The target was a eukaryotic peptide-methionine (R)-S-oxide reductase.

Target sequence: MGSSGSKASDQGGHGSGWQPGVPGQERRFSASGYDITPLTTEERIAAAKPLTDFQRNVTLQAGTERAFTGKTVDGSPHDNKRKGTYVSAVGGLPLFSSEHKYDSGTGWPSFFKPLDPEHVIEVADTSIPFMPRVEVLCARSGAHLGHVFTDGPRPTGRRYCMNAAALRFIPEGEELPPESRPALSQ

Starting minibinder sequence: QKNYEEIDEEEMREIIRLMIKYYKEKGKKPMNREQFMDWLILPLQVPKSKRDKYWKLYLEELKKQ

Predicted complex (target, then binder):
């Protein structure tokens, strides 16, 4: 299988910390009880099918989301203040809570920690040799979410700077879709 | 998320206008030079050669408020 991405210069900065699952592989669960087994290539394609071309470009090809303009897949703005849960646009894994969201002033949704550290994968991003960053991927889908920095607020000092287009917001009180529920409750 | 090296000056000016509008609407104190440089460097990864130009752009746009 050739890369489904059309990025000519992507030299594998993605995927080095995440690999597609294989059919029949042993299931993996996070400490909080969610299935974090890597999606197979077929499952990733299916999970990304409902997304727009822009959303697929961001999540599957690490495309650029413009500051101050982003919306989550459901249409919520980057500065959304409603209570609820942010799940991965690809595959639905819960990633962040509104309780951990804060206004960083940068133009992207920002969180000082994920719901469960096992729901994200942090990968050194040296694509620009003298400007290293730490890329954040969804543990289930391998989707590119954004980057994490060390200039965040207490208590963690971390700033998870996420592309809104990589997330779906589910308001508090709404039923989570099946893929966004803990494995034991299903 | 790629750096902003590939955007032209007018696109950067528009993003700066959006940031200034956002700050004004939220009652936030405008970014000082250190904050603005951090914003260019960390999330945007603007090359060093363009940073002073964009700082001047920002000052121009602030005057227009």
């Amino acid at each position: 299988m050739g890369s489904s991405g059309s990025k000519a210069s992507d030299q594998g900065g993605h995927g080095s910390g995440w690999q597609p699952g294989v059919p029949g592989q042993e299931r993996r669960f996070s400490a909080s009880g969610y299935d974090i087994t890597p999606l197979t290539t077929e499952e990733r394609i299916a999970a990304a099918k409902p997304l727009t071309d822009f959303q697929r470009n961001v999540t599957l090809q690490a495309g650029t989301e413009r500051a101050f303009t982003g919306k989550t897949v459901d249409g919520s703005p980057h500065d959304n203040k409603r209570k609820g849960t942010y799940v991965s646009a690809v595959g639905g894994l819960p990633l962040f809570s509104s309780e951990h969201k804060y206004d960083s002033g940068t133009g992207w949704p920002s969180f000082f920690k994920p719901l469960d550290p096992e729901h994200v994968i942090e990968v050194a991003d040296t694509s620009i040799p003298f400007m290293p960053r730490v890329e954040v991927l969804c543990a289930r889908s391998g989707a590119h979410l954004g980057h994490v920095f060390t200039d965040g607020p207490r208590p963690t000092g971390r700033r998870y700077c996420m592309n809104a287009a990589a997330l779906r917001f589910i308001p508090e009180g709404e039923e989570l879709p099946p893929e966004s529920r803990p494995a034991l409750s299903q | 998320q790629k750096n902003y090296e590939e955007i032209d000056e007018e696109e950067m000016r528009e993003i700066i206008r959006l940031m200034i509008k956002y700050y004004k609407e939220k009652g936030k104190k405008p970014m000082n030079r250190e904050q603005f440089m951090d914003w260019l460097i960390l999330p945007l990864q603007v090359p060093k050669s363009k940073r002073d130009k964009y700082w001047k752009l920002y000052l121009e746009e602030l005057k227009k408020q």

All structures and binding outcomes here were computational predictions, not measurements.

## Candidate 1: Met19 to Trp

With binder Met19 replaced by Trp, predicted affinity fell far below that of the template, the best design so far. Met19, in the first helix, had packed against target Phe68, whereas the variant could not be placed reliably on the target. The rigid indole was probably too bulky for this spot. The starting design remained the template.

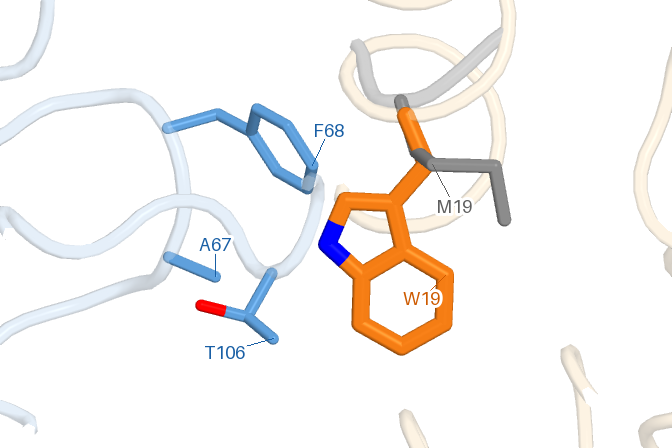
Met19 (gray) to Trp (orange), overlaid on the earlier pose, with target Ala67, Phe68 and Thr106 in blue. In every panel, a dashed line is a polar contact in that particular model; the text follows the consensus of the predictions, so the two can differ.

## Candidate 2: Gln45 to Asn

The Gln45 to Asn variant behaved as a compromised binder in the prediction and was dropped. Loop residue Gln45 had lain against target Ile128, Met131 and Arg133, hydrogen bonding to Arg133 and the Met131 backbone. Asn touched Ile128 and Arg133 but made neither bond, and binder Pro43 lost its backbone bond to Arg133. Binder Ile41 reached Met131, but this apparently did not make up for the shorter amide's lost bonds.

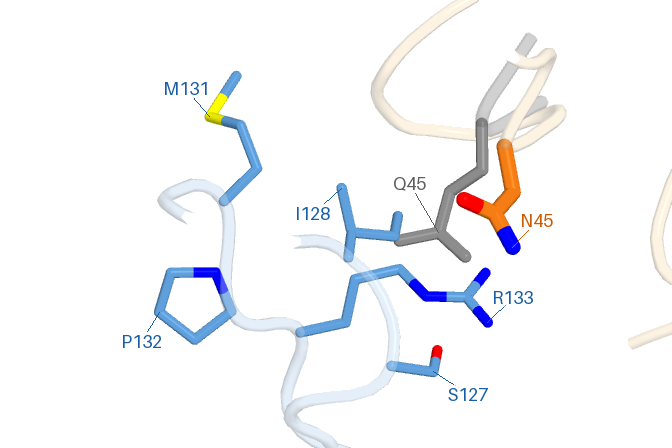
Gln45 to Asn, with target Ile128, Met131 and Arg133.

## Candidate 3: Ile15 to Gln

Against the template, Ile15 to Gln was predicted to give a better binder. Ile15, in the first helix, had rested on target Arg66. Gln kept that contact and hydrogen bonded to the target Ala67 backbone, while binder Tyr4 lost its own bond there. An amide may have suited this exposed backbone better than a hydrocarbon. This candidate became the template.

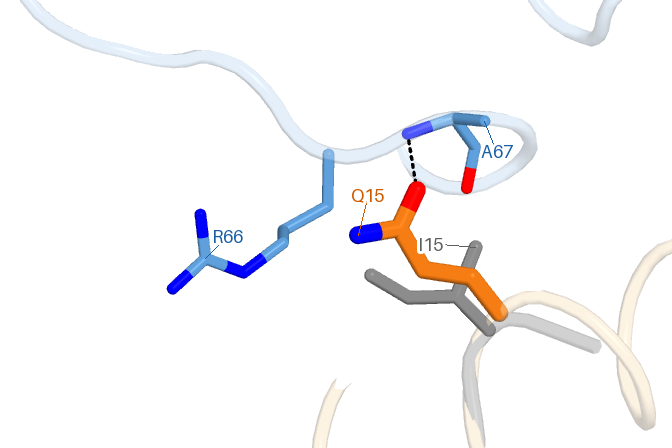
Ile15 to Gln, with target Arg66 and Ala67.

## Candidate 4: Lys2 to Phe, Lys26 to Arg

With Lys2 to Phe and Lys26 to Arg, the candidate was modelled to bind about as well as the template, which was retained. In the binder's N-terminal loop, Lys2 had no stable contact, whereas Phe lay against target Thr64, Arg66 and Trp108. In the first helix, Arg26 preserved the salt bridge to target Asp79. The added aromatic packing brought no evident net benefit.

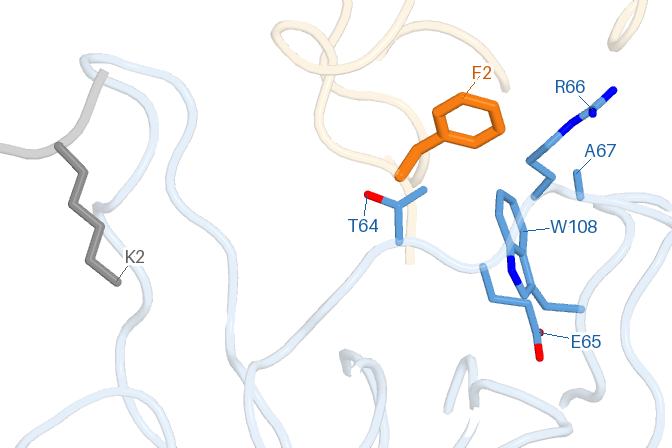
Lys2 to Phe, with the old binder overlaid on the new pose, near target Thr64, Arg66 and Trp108.

## Candidate 5: Gln1 to Asn

Predicted affinity for the Gln1 to Asn variant stayed about the same. Neither amide held the target steadily from this terminal position, which probably explained the tie, although the pose moved and binder Leu18 came against target Arg66. The template was kept.

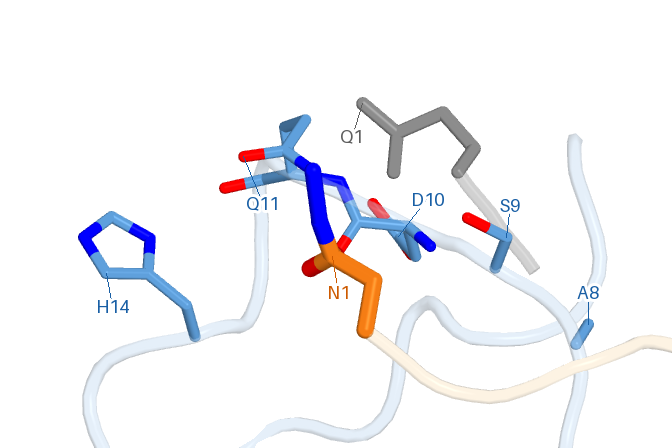
Gln1 to Asn, with the old binder overlaid on the new pose, near target Ser9, Asp10 and Gln11.

## Candidate 6: Pro43 to Asp, Gln45 to Val

The variant with Pro43 to Asp and Gln45 to Val behaved as an improved binder in the model. Pro43, in the second helix, had touched target Trp108 and made a backbone hydrogen bond to Arg133. In a shifted pose, Asp43 gave up that bond, packed against target Thr106 and Trp108, and formed a salt bridge with Arg159. Val45 kept the contacts with target Ile128 and Met131 without Gln's hydrogen bonds.

The charge pair and a nonpolar side chain on a nonpolar patch plausibly outweighed the lost bonds, but neither replacement was tested alone. Both entered the template.

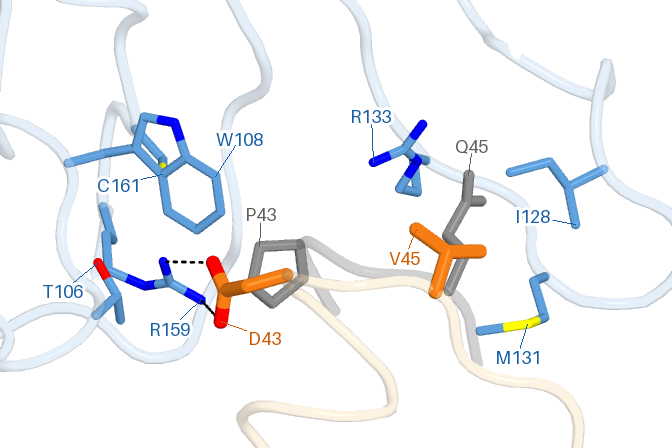
Pro43 to Asp and Gln45 to Val, with target Trp108, Ile128, Met131 and Arg159.

## Candidate 7: Leu42 to Val

Leu42 to Val was predicted to leave binding essentially unchanged and was not adopted. Both side chains touched target Phe149 from the second helix, so the smaller one seemed sufficient. Binder Tyr4 traded target Ile128 for Arg66 and a hydrogen bond to the Ala67 backbone.

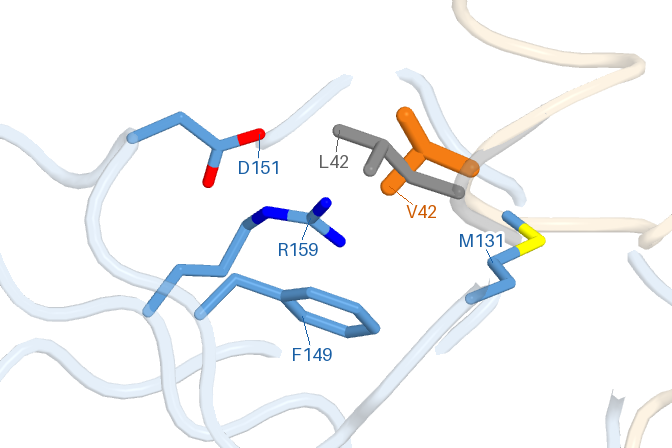
Leu42 to Val, with target Phe149 and Arg159.

## Candidate 8: Glu14 to Asp, Gln15 to Ile

The candidate carrying Glu14 to Asp and Gln15 to Ile was computed to be about as good a binder as the template, which stood. Glu14 had only grazed target Arg66, and Asp made no lasting contact. Ile15 lost the hydrogen bond to the target Ala67 backbone and merely brushed Ala67 and Phe68. Binder Ile41 gained target Met131, while Tyr4 left Ile128. The contacts did not explain the tie, which suggested that Gln15's earlier advantage depended on context.

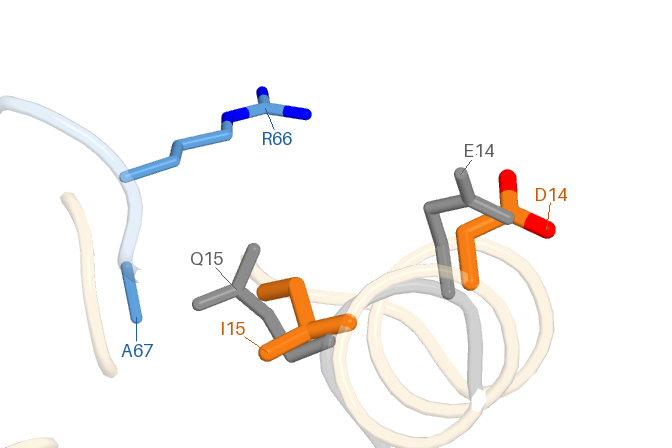
Gln15 to Ile and Glu14 to Asp, with target Arg66 and Ala67.

## Candidate 9: Arg51 to Gln

Predicted affinity held roughly level with Arg51 to Gln, and the template was unchanged. Arg51, in the third helix, had only skimmed target Met131, so little was probably lost when Gln made no stable contact. Binder Tyr4 again moved from target Ile128 to Arg66 and Ala67, and binder Val45 left Met131.

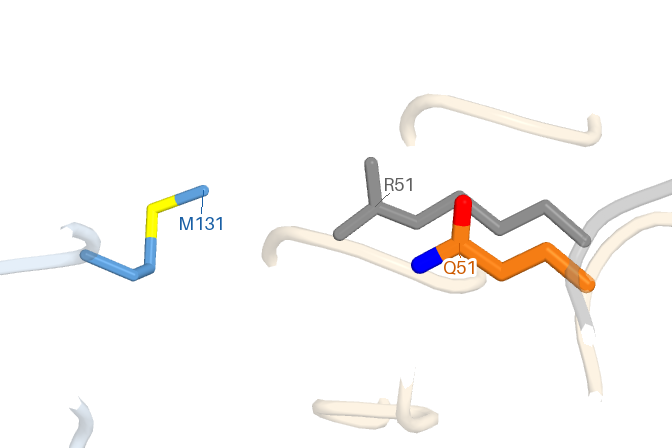
Arg51 to Gln, with target Met131.

## Candidate 10: Asn3 to Pro, Met19 to Leu

The variant with Asn3 to Pro and Met19 to Leu was modelled as an improved binder. Asn3 had no steady partner, whereas Pro packed against target Lys7. Leu19 sat on target Phe68 as Met had. The pose shifted, bringing binder Gln1 against target Phe54 and Arg66 and giving binder Lys2 a backbone hydrogen bond to Arg66. The Tyr4 contact with target Ile128 and the Val45 contact with Met131 were lost.

Proline restricts the backbone and may have settled the N-terminal loop, although its effect was not isolated. Both replacements were carried forward.

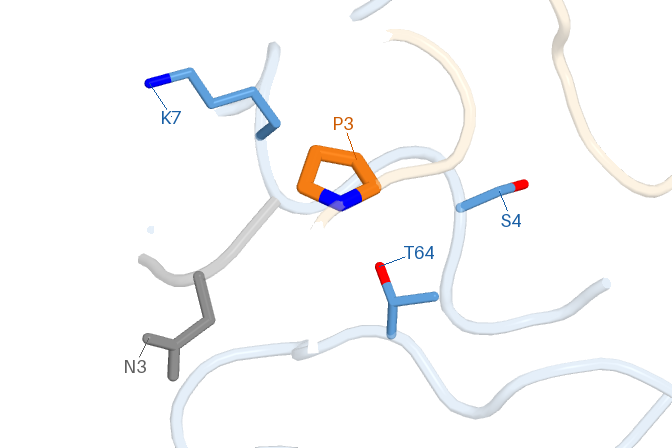
Asn3 to Pro, with the old binder overlaid on the new pose, near target Ser4, Lys7 and Thr64.

## Candidate 11: Leu19 to Met, Lys28 to Arg

Against the template, Leu19 to Met with Lys28 to Arg was predicted to make little difference, and neither was kept. Met19 still met target Phe68, though binder Leu18 lost touch with it. Loop residue Arg28 maintained the salt bridge to target Asp103. Both replacements conserved side-chain chemistry, and the tie hinted that Leu19 had not driven the previous gain.

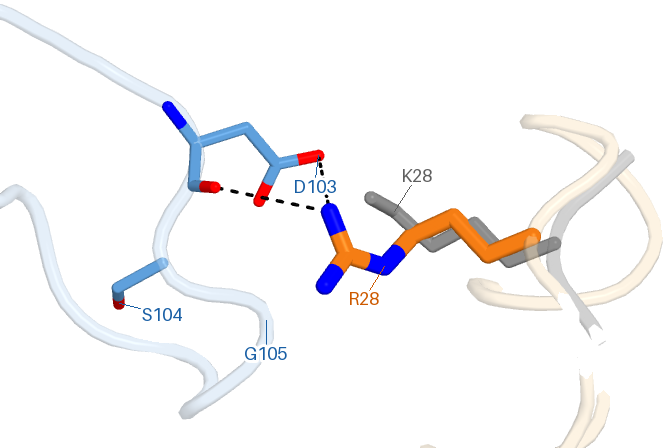
Lys28 to Arg, with target Asp103, Ser104 and Gly105.

## Candidate 12: Glu5 to Asp

The Glu5 to Asp variant was expected to bind about as well as the template and was set aside. Glu5, in the N-terminal loop, had made only glancing contact with target Lys7, and the shorter Asp had no stable partner. This acid probably contributed little.

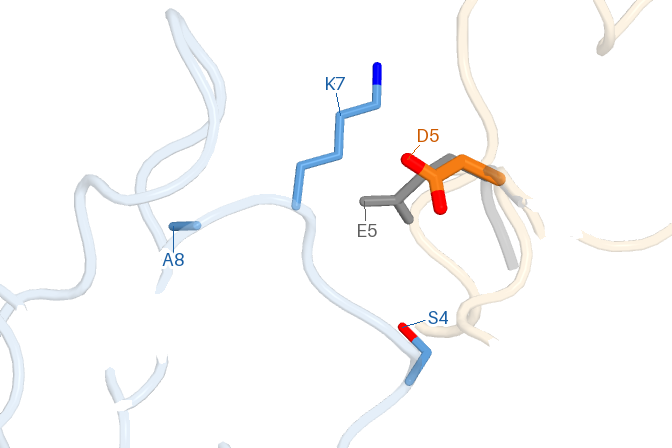
Glu5 to Asp, with target Ser4, Lys7 and Ala8.

## Candidate 13: Tyr23 to Trp

Predicted affinity for Tyr23 to Trp stayed about the same, so Tyr was retained. From the first helix, both rings packed against target Gly105 and hydrogen bonded to its backbone, suggesting that an indole NH could stand in for the hydroxyl. Binder Gln1 also gained a bond to the target Arg66 backbone.

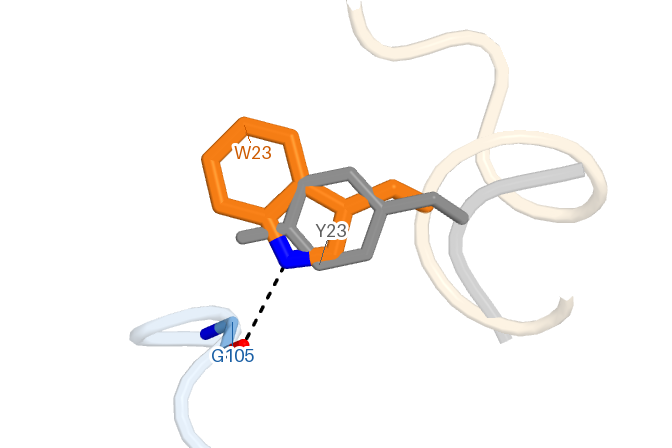
Tyr23 to Trp, with target Gly105.

## Candidate 14: Glu6 to Tyr, Leu18 to Arg

The variant with Glu6 to Tyr and Leu18 to Arg behaved as a compromised binder in the prediction and was discarded. Loop residue Glu6 had touched target Lys7, whereas Tyr found no steady partner. In the first helix, Arg18 kept Leu's contact with target Phe68 and added Thr69.

The pose moved. Binder Glu11 formed a salt bridge with target Arg66 and binder Val45 regained Met131, but binder Gln1 and Lys2 lost their hold on target Phe54 and Arg66. That release, or a charge beside Phe68, may have been the cost, but the replacements could not be judged separately.

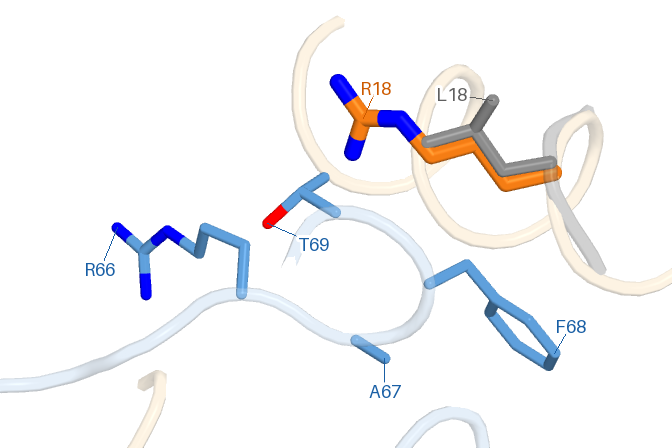
Leu18 to Arg, with target Arg66, Phe68 and Thr69.

## Candidate 15: Gln1 to Asn

On this template, Gln1 to Asn was predicted to leave binding much as it was. Gln1 had lain against target Phe54 and Arg66. Asn kept Arg66 and exchanged Phe54 for packing and a hydrogen bond at the target's Thr64 backbone, apparently an even trade. Gln was retained.

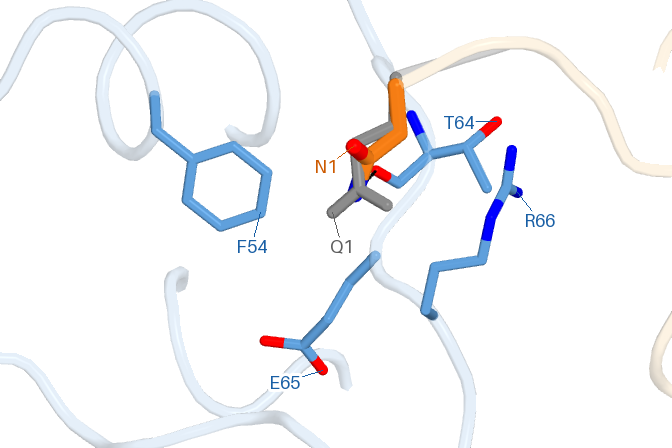
Gln1 to Asn, with target Phe54, Thr64 and Arg66.

## Candidate 16: Leu42 to Asp

The Leu42 to Asp variant was computed to bind about as well as the template, which was kept. Leu42 had only brushed target Met1, Arg133, Phe149, Asp151 and Arg159. Asp brought a like charge near target Asp151 without a clear penalty, perhaps because this position was so loosely engaged.

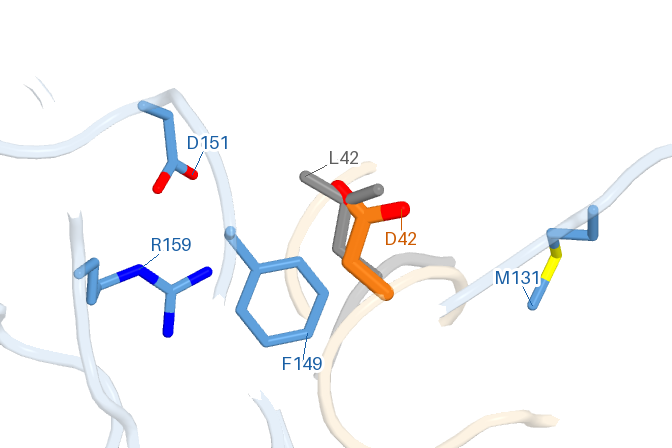
Leu42 to Asp, with target Phe149, Asp151 and Arg159.

## The resulting design

Candidate 10 was the overall best, carrying Asn3 to Pro, Ile15 to Gln, Met19 to Leu, Pro43 to Asp and Gln45 to Val. It was predicted to bind far better than the starting design, with a confidently modelled interface.

Final sequence: QKPYEEIDEEEMREQIRLLIKYYKEKGKKPMNREQFMDWLILDLVVPKSKRDKYWKLYLEELKKQ

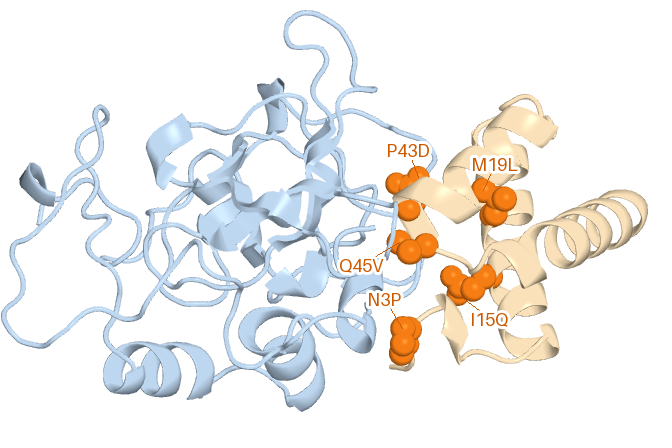
The final complex, with the target pale blue, the binder pale orange and side chains differing from the start as orange spheres.

## What the predictions favored

The predictions favored nonpolar packing around target Phe68, supplied by binder Leu18, Leu or Met at 19, Tyr22 and Trp39, and against target Trp108, supplied by Tyr4 and Leu44. Hydrogen bonds ran from binder Gln15, Tyr or Trp at 23, and Trp39 to the target backbone at Ala67, Gly105 and Thr106, respectively. Tyr22 and Trp39 were never varied.

Charges were matched by Lys or Arg at binder positions 26 and 28, facing target Asp79 and Asp103, and by binder Asp43, facing target Arg159. Asp43 was favored together with Val45 on target Ile128, and Pro3 accompanied an N-terminus that lay against target Arg66. Binder positions 1, 5, 42 and 51 tolerated the replacements tried.

The predictions argued against Trp at binder position 19, Asn at 45, and the combination of Tyr6 with Arg18.